# Minibinder design review: pyridoxamine 5'-phosphate oxidase N-terminal domain-containing protein

The target is a pyridoxamine 5'-phosphate oxidase N-terminal domain-containing protein from unclassified Chloroflexota.

Target sequence: MPSAIDLSEFASRVDAARDDGCPMVLATAADGQPDVSLRGSMMVWDKDHLAFWERSFLESYDFLLRNPKVAVFYHCPPKKERQLRFYGEARAVSDPELRERIWDRVVESEKHADPDHKGVPFLIRIDRVRLARDVVQQRG

Starting binder: MPRRLTREEGEILIAAQDYLRENPGESLSAAELQRRHARAFGPAYAARSPDAFVELLRAAVPADPEAERRFFN

This is the structural model for those sequences.
């Protein structure tokens, strides 16, 4: 039986992914068209949310504003970690204080790409986590 | 391939999503926007009439049942 959502269980993997050489993949879709992109800024924000800093404003940005359903994929063979798939709904963060708190936690190696903070932070509320073949966390 | 959004269209979608999250059970119609007007949506709305804002929002939202329910029902 899957446990309740608690993303803190995965924070050491997710938050280190970029610097481990394993940037996570964001999957989005709109009008039946999928898109994928690498998100070095992906992090565990709290027990219920992932967060990332959007700065490219390409297809996945457009898609997730039309359809908030996303998947986030972690795979890091050099670390011998099992694959993780996170499923949830993304939303842009408009609150200036929360925006800057998310920026402050972006991994240092990603901050150089947006020195003027022109990007948009997103929160992803996760409703299901799959570890390898098994759903290990699910919202009630 | 779905068309690209302008940055203004993206900001409008974000503002609409914020409004609906903050006002559960409501929908976006010209009549509702007239009642809630610029205070609910800030600068993205203040430059437009309710009808013009709804038209821009409809142009940005895909024509599928879930999106329609989320924004307009």
């Amino acid at each position: 039986m899957p446990s309740a959502i608690d993303l803190s269980e995965f924070a050491s993997r997710v938050d280190a992914a970029r610097d481990d050489g394993c940037p996570m993949v964001l999957a989005t879709a709109a009008d039946g068209q999928p898109d994928v992109s690498l998100r070095g800024s992906m992090m565990v924000w709290d027990k219920d949310h992932l967060a990332f800093w959007e700065r490219s404003f390409l297809e996945s940005y457009d898609f997730l504003l039309r359809n908030p359903k996303v998947a986030v994929f972690y795979h890091c063979p050099p670390k011998k970690e099992r694959q993780l798939r996170f499923y949830g709904e993304a939303r842009a963060v408009s609150d200036p204080e929360l925006r800057e708190r998310i920026w402050d936690r972006v991994v240092e190696s990603e901050k150089h790409a947006d020195p003027d903070h022109k990007g948009v932070p997103f929160l992803i509320r996760i409703d299901r986590v799959r570890l390898a073949r098994d759903v290990v966390q699910q919202r009630g | 391939m779905p068309r690209r959004l302008t940055r203004e269209e993206g900001e409008i979608l974000i503002a609409a999503q914020d409004y609906l999250r903050e006002n559960p059970g409501e929908s976006l119609s010209a009549a509702e926007l007239q009642r809630r007007h610029a205070r609910a949506f800030g600068p993205a709305y203040a430059a437009r009439s309710p009808d013009a804002f709804v038209e821009l929002l409809r142009a940005a939202v895909p024509a599928d049942p879930e999106a329609e329910r989320r924004f307009f029902n």

Every structure and binding outcome here is a computed prediction, and none is measured.

## The binder's N-terminal loop and first helix

Step 1 makes R4M, I14V and A60V in the starting binder, the initial reference, and comes out behind in the prediction. Binder R4, in the N-terminal loop, forms a salt bridge with target D62 and a hydrogen bond to the target's F57 backbone; methionine offers neither charge nor a side-chain donor. Valine shortens binder I14, which rests on target L65 and A92, and adds bulk at binder A60, whose backbone bonds to target R66. The variant has no reliable pose, and the three effects cannot be separated.

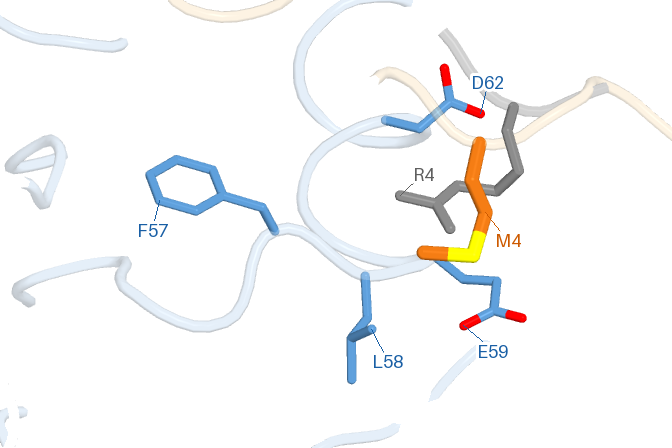
R4M beside target F57, L58, E59 and D62, with the old side chain gray, the new one orange and target residues blue. Only one of the repeated predictions is pictured each time, with dashes for its possible hydrogen bonds; the text follows the consensus of the predictions, so the two can differ.

Step 2 pairs Q17M with P62E and is expected to be a weaker binder. Q17, in the binder's first helix, hydrogen-bonds to the backbone of target L65, while binder P62 lies against target R66. Losing either the amide or the rigid proline could explain the uncertain placement that follows.

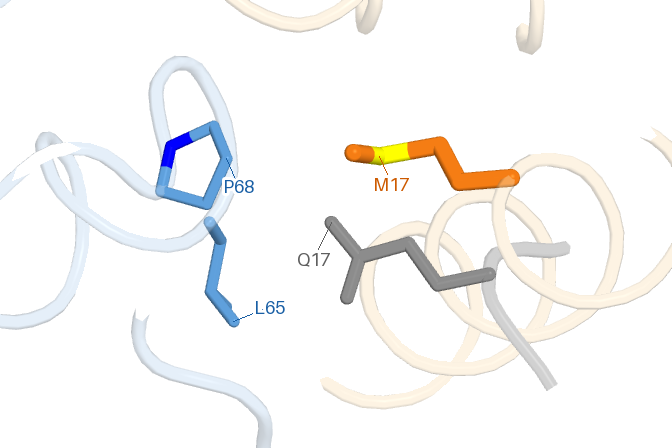
Q17M near target L65 and P68, overlaid on the earlier pose.

Step 3, with M1P, D18L and P62E, also falls behind in the prediction. In the reference, binder M1 touches target Q33 and binder D18 hydrogen-bonds to target S94. Leucine cannot supply that bond, but P62E recurs here, and no dependable pose helps apportion the loss.

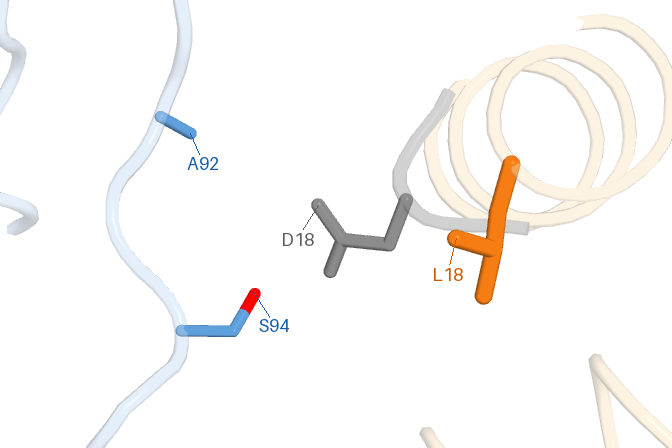
D18L near target A92 and S94, overlaid on the earlier pose.

Step 4 combines M1N, R4Y and P62K, giving what is expected to be a weaker binder. Tyrosine cannot replace the binder's salt bridge to target D62, and lysine at binder position 62 may bring a positive charge near target R66. Both explanations are tentative, since the complex is poorly defined.

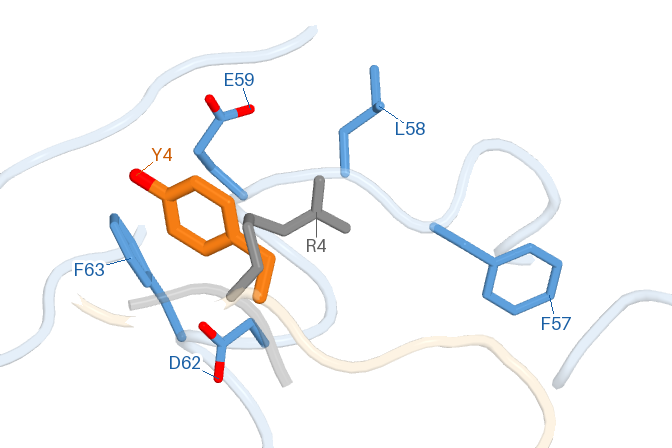
R4Y beside target F57, L58, E59, D62 and F63.

## Contacts with target L65 and R66

Step 5 makes R3K alone and comes out behind in the prediction. Binder R3 hydrogen-bonds through its backbone to target R66, with the two positive charges close together. Lysine preserves both backbone and charge, so the contacts do not explain why the pose becomes unreliable.

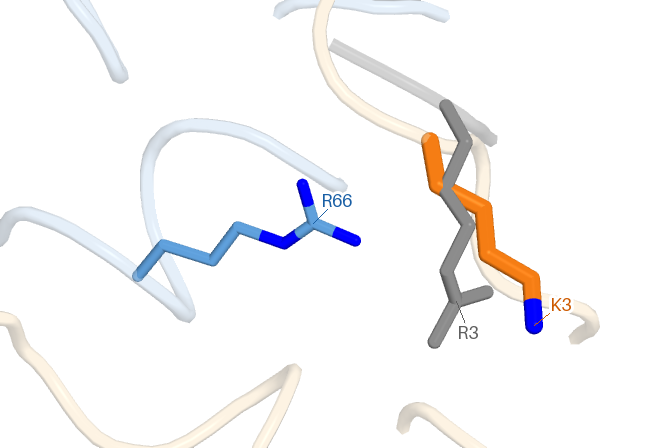
R3K beside target R66.

With R3Q, step 6 is likewise expected to be a weaker binder. Glutamine removes the like charge near target R66, yet no convincing complex emerges. Relieving that apparent repulsion is not enough to help.

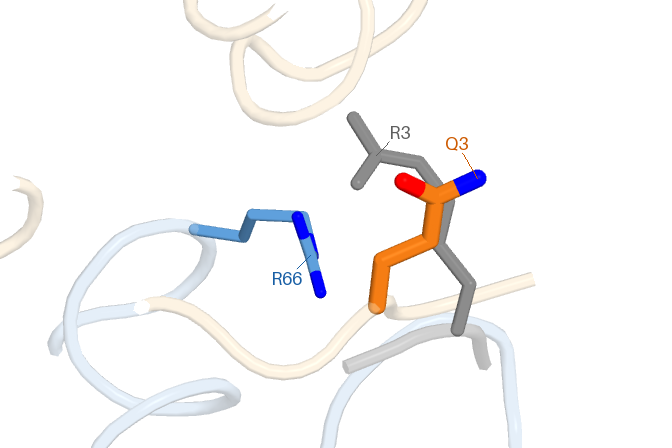
R3Q beside target R66.

Step 7 joins R3L to L5Q, and the pair trails the reference in the prediction. Binder L5 nestles against target D62, L65 and R66 and makes a backbone hydrogen bond to that aspartate. Polar glutamine may suit this packing less well, but the variant cannot be placed with confidence, and position 3 is already sensitive by itself.

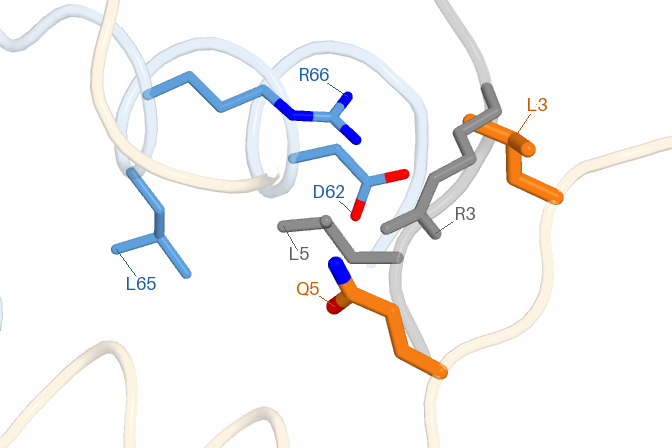
L5Q and R3L near target D62, L65 and R66, overlaid on the earlier pose.

Step 8 introduces only Q17E and is expected to be a weaker binder. Glutamate keeps the shape of binder Q17 but cannot donate a hydrogen bond to the backbone carbonyl of target L65. Although the variant's pose is unresolved, this suggests that a donor matters here.

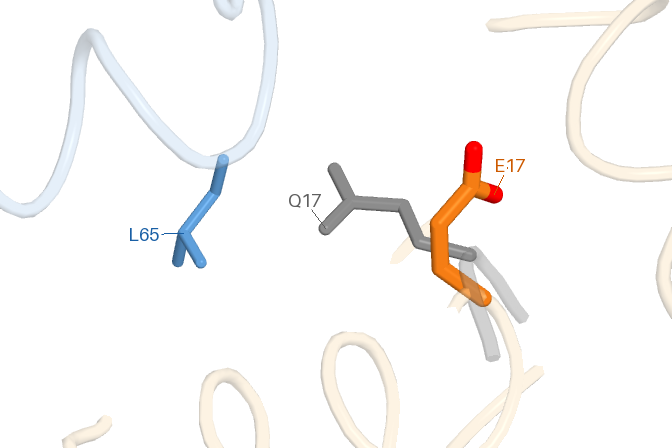
Q17E beside target L65.

## The binder's third and fourth helices

Step 9 makes E66R and R70Q in the binder's fourth helix and comes out behind in the prediction. Neither original residue touches the target consistently, so no lost contact accounts for the uncertain pose.

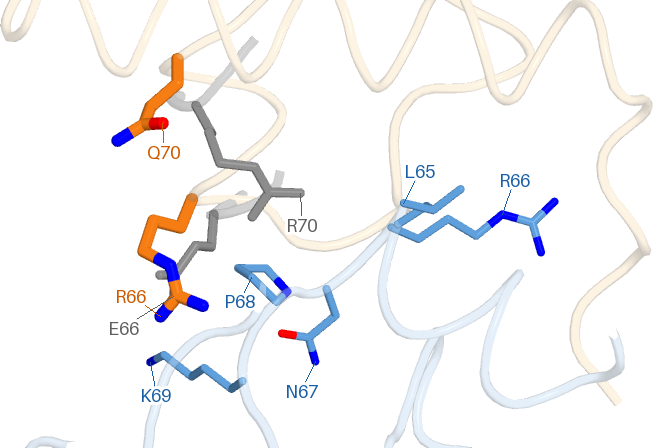
R70Q and E66R near target L65, R66, N67, P68 and K69, overlaid on the earlier pose.

Step 10 combines P2Q, E66W and R70D, and a weaker binder is expected. Binder P2 fits among target A30, D31, Q33 and F63, where a compact ring plausibly serves better than a flexible amide. The variant lacks a trustworthy pose, though, and it alters the same fourth-helix positions as step 9.

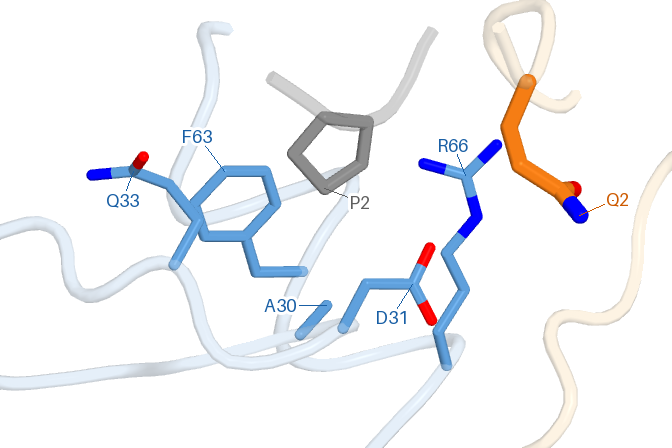
P2Q near target A30, D31, Q33, F63 and R66, overlaid on the earlier pose.

Step 11 makes L56I and D64E and comes out ahead in the prediction. These conservative substitutions, in the binder's third helix and the following loop, have no consistent target contact before or after. Elsewhere, binder D18 gains packing against target S94, so the benefit may be indirect. Both substitutions enter the reference.

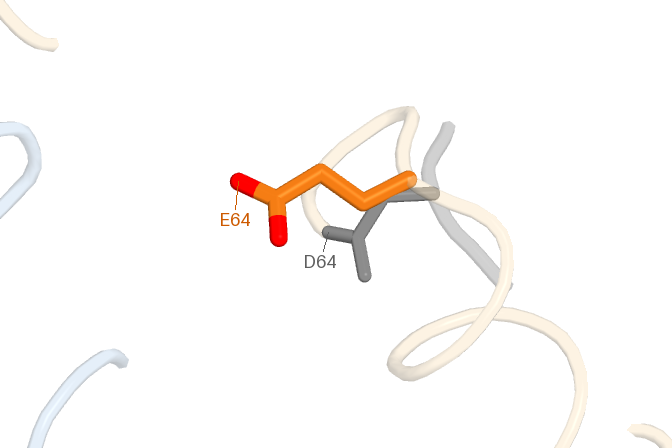
D64E, with the old binder overlaid on the new pose and no target residue close enough to draw.

## Across the face from target F57 to P96

Step 12 brings together R3K, L13W and P62R and is expected to be a stronger binder. Where binder L13 only packs against target L65, tryptophan covers target L65 and R66 and hydrogen-bonds to the L65 backbone. Its broad ring and indole NH seem well suited to a patch with both nonpolar surface and an available carbonyl. Binder K3 keeps the backbone bond to target R66 without the close like charge, and binder position 62 now has no regular contact as either proline or arginine.

The surrounding contacts shift too. Binder P2 packs against target R66, binder E64 forms a salt bridge with it, and binder R7 bonds to the backbone of target K118. Meanwhile, binder L5 stops packing on target L65 and R66, and binder Q17 gives up its hydrogen bond. W13 is a plausible source of the gain but is not tested alone. All three substitutions are carried forward.

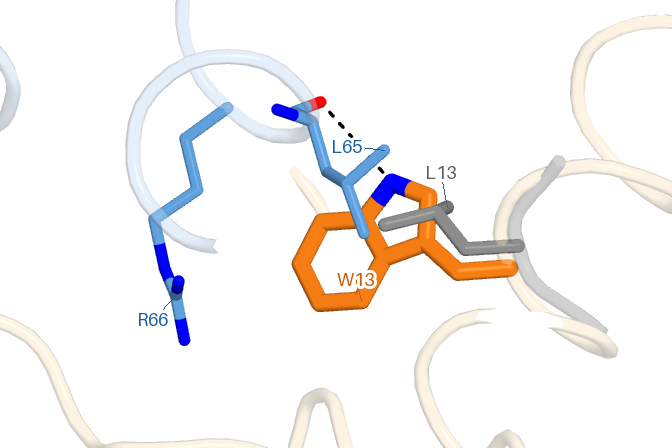
L13W beside target L65 and R66.

Step 13, with L5H, R21Y and R39Y, comes out far behind in the prediction. In this reference, R39 on the binder's second helix forms a salt bridge with target D95 and leans on target P96; tyrosine cannot keep that charge pair. The other substitutions alter binder L5 against target D62 and binder R21, which packs on target R91 despite their like charges. No credible pose remains to show which matters most.

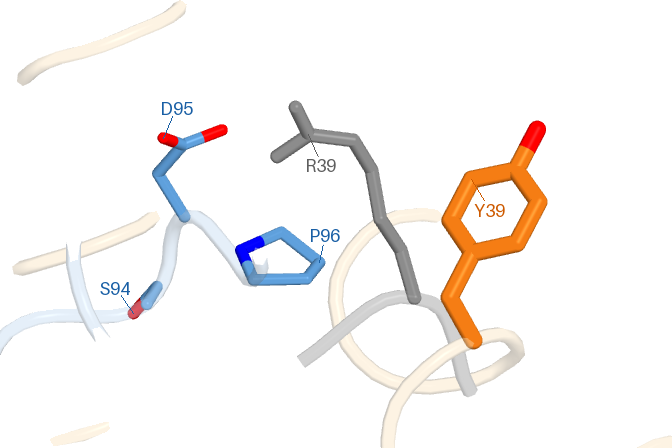
R39Y near target S94, D95 and P96, overlaid on the earlier pose.

Step 14 makes A15V alone and is expected to be a stronger binder. This first-helix position has no lasting target contact with either side chain, but binder R70 gains a hydrogen bond to the backbone of target R66. The larger valine may adjust how the binder's helices sit together. This variant becomes the reference.

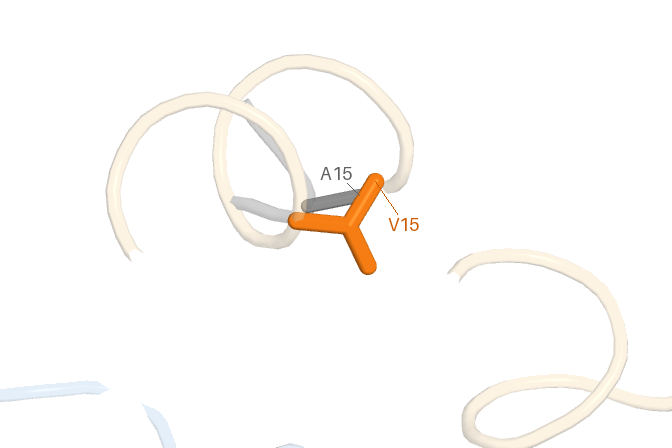
A15V, with no target residue close enough to draw.

Step 15 combines R4F, R21Q and R39H and lands far behind in the prediction. Binder R4 now pairs with both target E59 and D62, which phenylalanine cannot do, and mostly neutral histidine is a poor replacement for binder R39 against target D95. Lost charge pairing at both ends of the site is a plausible cause, though the pose is undetermined and binder R21 changes too.

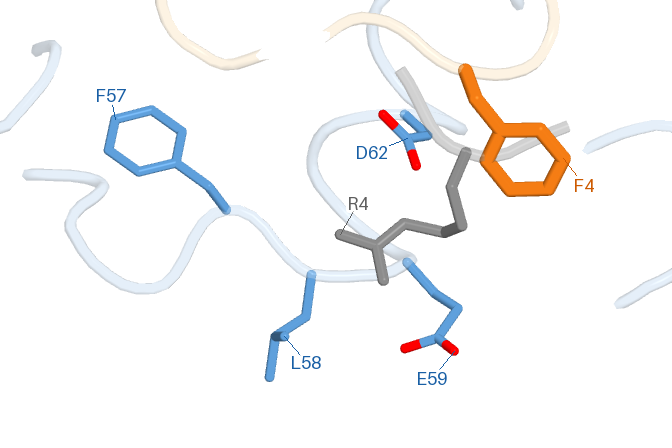
R4F beside target F57, L58, E59 and D62.

Step 16 makes K3R and comes out about level in the prediction, so the reference keeps lysine. Either residue makes the backbone hydrogen bond to target R66. Set beside step 5, this suggests that the preference here depends on the rest of the binder, and that lysine is unlikely to explain the gain in step 12.

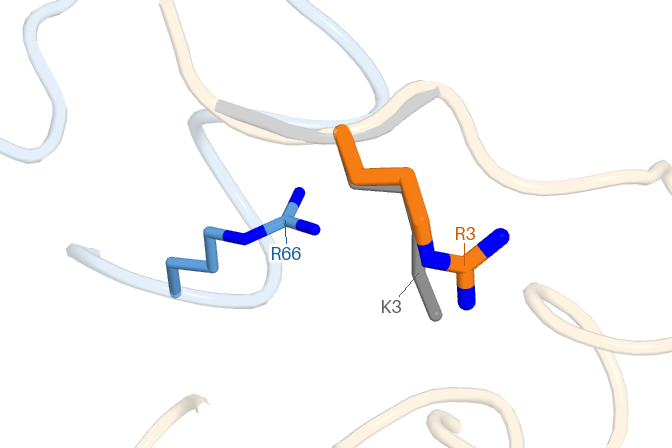
K3R beside target R66.

Step 17 introduces Q17M, A40D and E64D and is expected to be a much weaker binder. Binder position 17 only grazes target L65 as either residue, and binder D64 retains the salt bridge to target R66. Binder D40 keeps alanine's packing on target S94 and adds a hydrogen bond to it. Binder R4 and F41 also gain packing, on target D62 and S94 respectively.

However, binder R39 loses its salt bridge to target D95, while binder M1 and P2 lose contact with target F63 and R66 respectively. The new carboxylate at position 40 may repel target D95 or compete for binder R39, although its effect is not isolated. An added hydrogen bond does not guarantee a better interface.

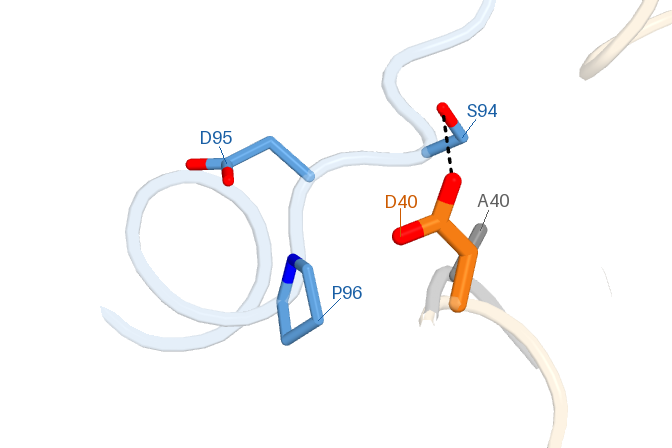
A40D beside target S94, D95 and P96.

Step 18 makes R4W, G10V and A40G and comes out far behind in the prediction. Tryptophan removes the charge facing target E59 and D62. Valine may crowd the spot where binder G10 skims target Y61 and L65, and glycine removes the methyl group that binder A40 rests on target S94. With no reliable pose, each remains a possible cause.

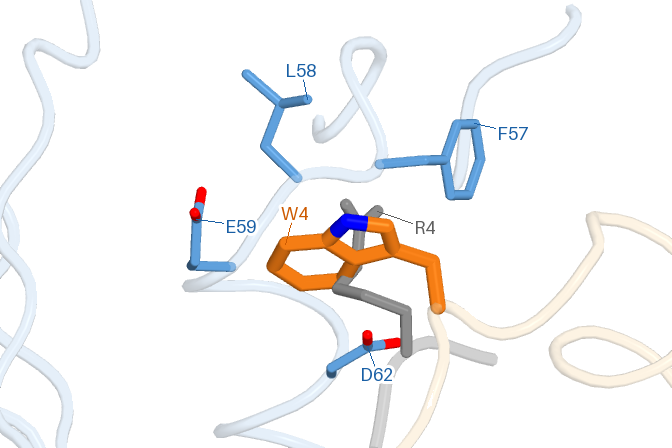
R4W beside target F57, L58, E59 and D62.

## The whole interface

The best design is the reference from step 14, carrying R3K, L13W, A15V, L56I, P62R and D64E. It is expected to be a far stronger binder than the start, and its interface is modelled with confidence.

Final binder: MPKRLTREEGEIWIVAQDYLRENPGESLSAAELQRRHARAFGPAYAARSPDAFVEILRAAVRAEPEAERRFFN

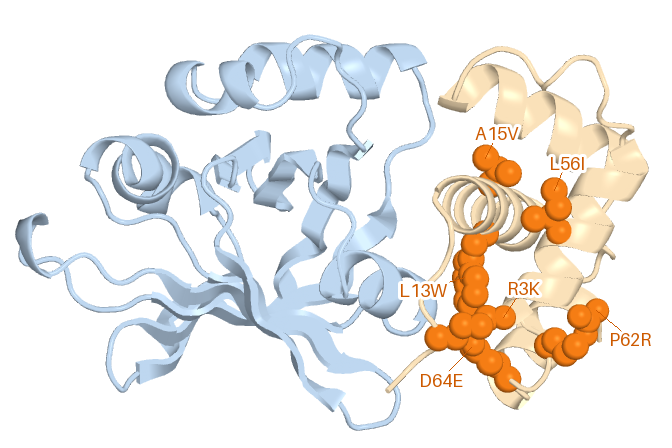
The final complex, with the target pale blue, the binder pale orange and side chains that differ from the start as orange spheres.

The predictions favor a central nonpolar patch with charge pairs around it. At the center, binder W13 and I14 cover target L65, with the tryptophan also bonding to its backbone. Target R66 meets acidic binder E64, the backbone of binder K3 and a hydrogen bond from binder R70.

On one side, the favored design sets binder R4 against acidic target E59 and D62, with L5 alongside, compact P2 by target F63 and long, donor-rich R7 at target F57 and K118. On the other, binder R39 pairs with target D95, while the D18 carboxylate and small A40 meet target S94.

The predictions argue against uncharged replacements for binder R4 or R39, an acid at position 40, and removing a donor to the target L65 backbone without supplying another. Only the last is supported by a single substitution; the others come from combinations. They also favor exploring modest changes away from the target, such as A15V, which improves the prediction without any consistent contact of its own.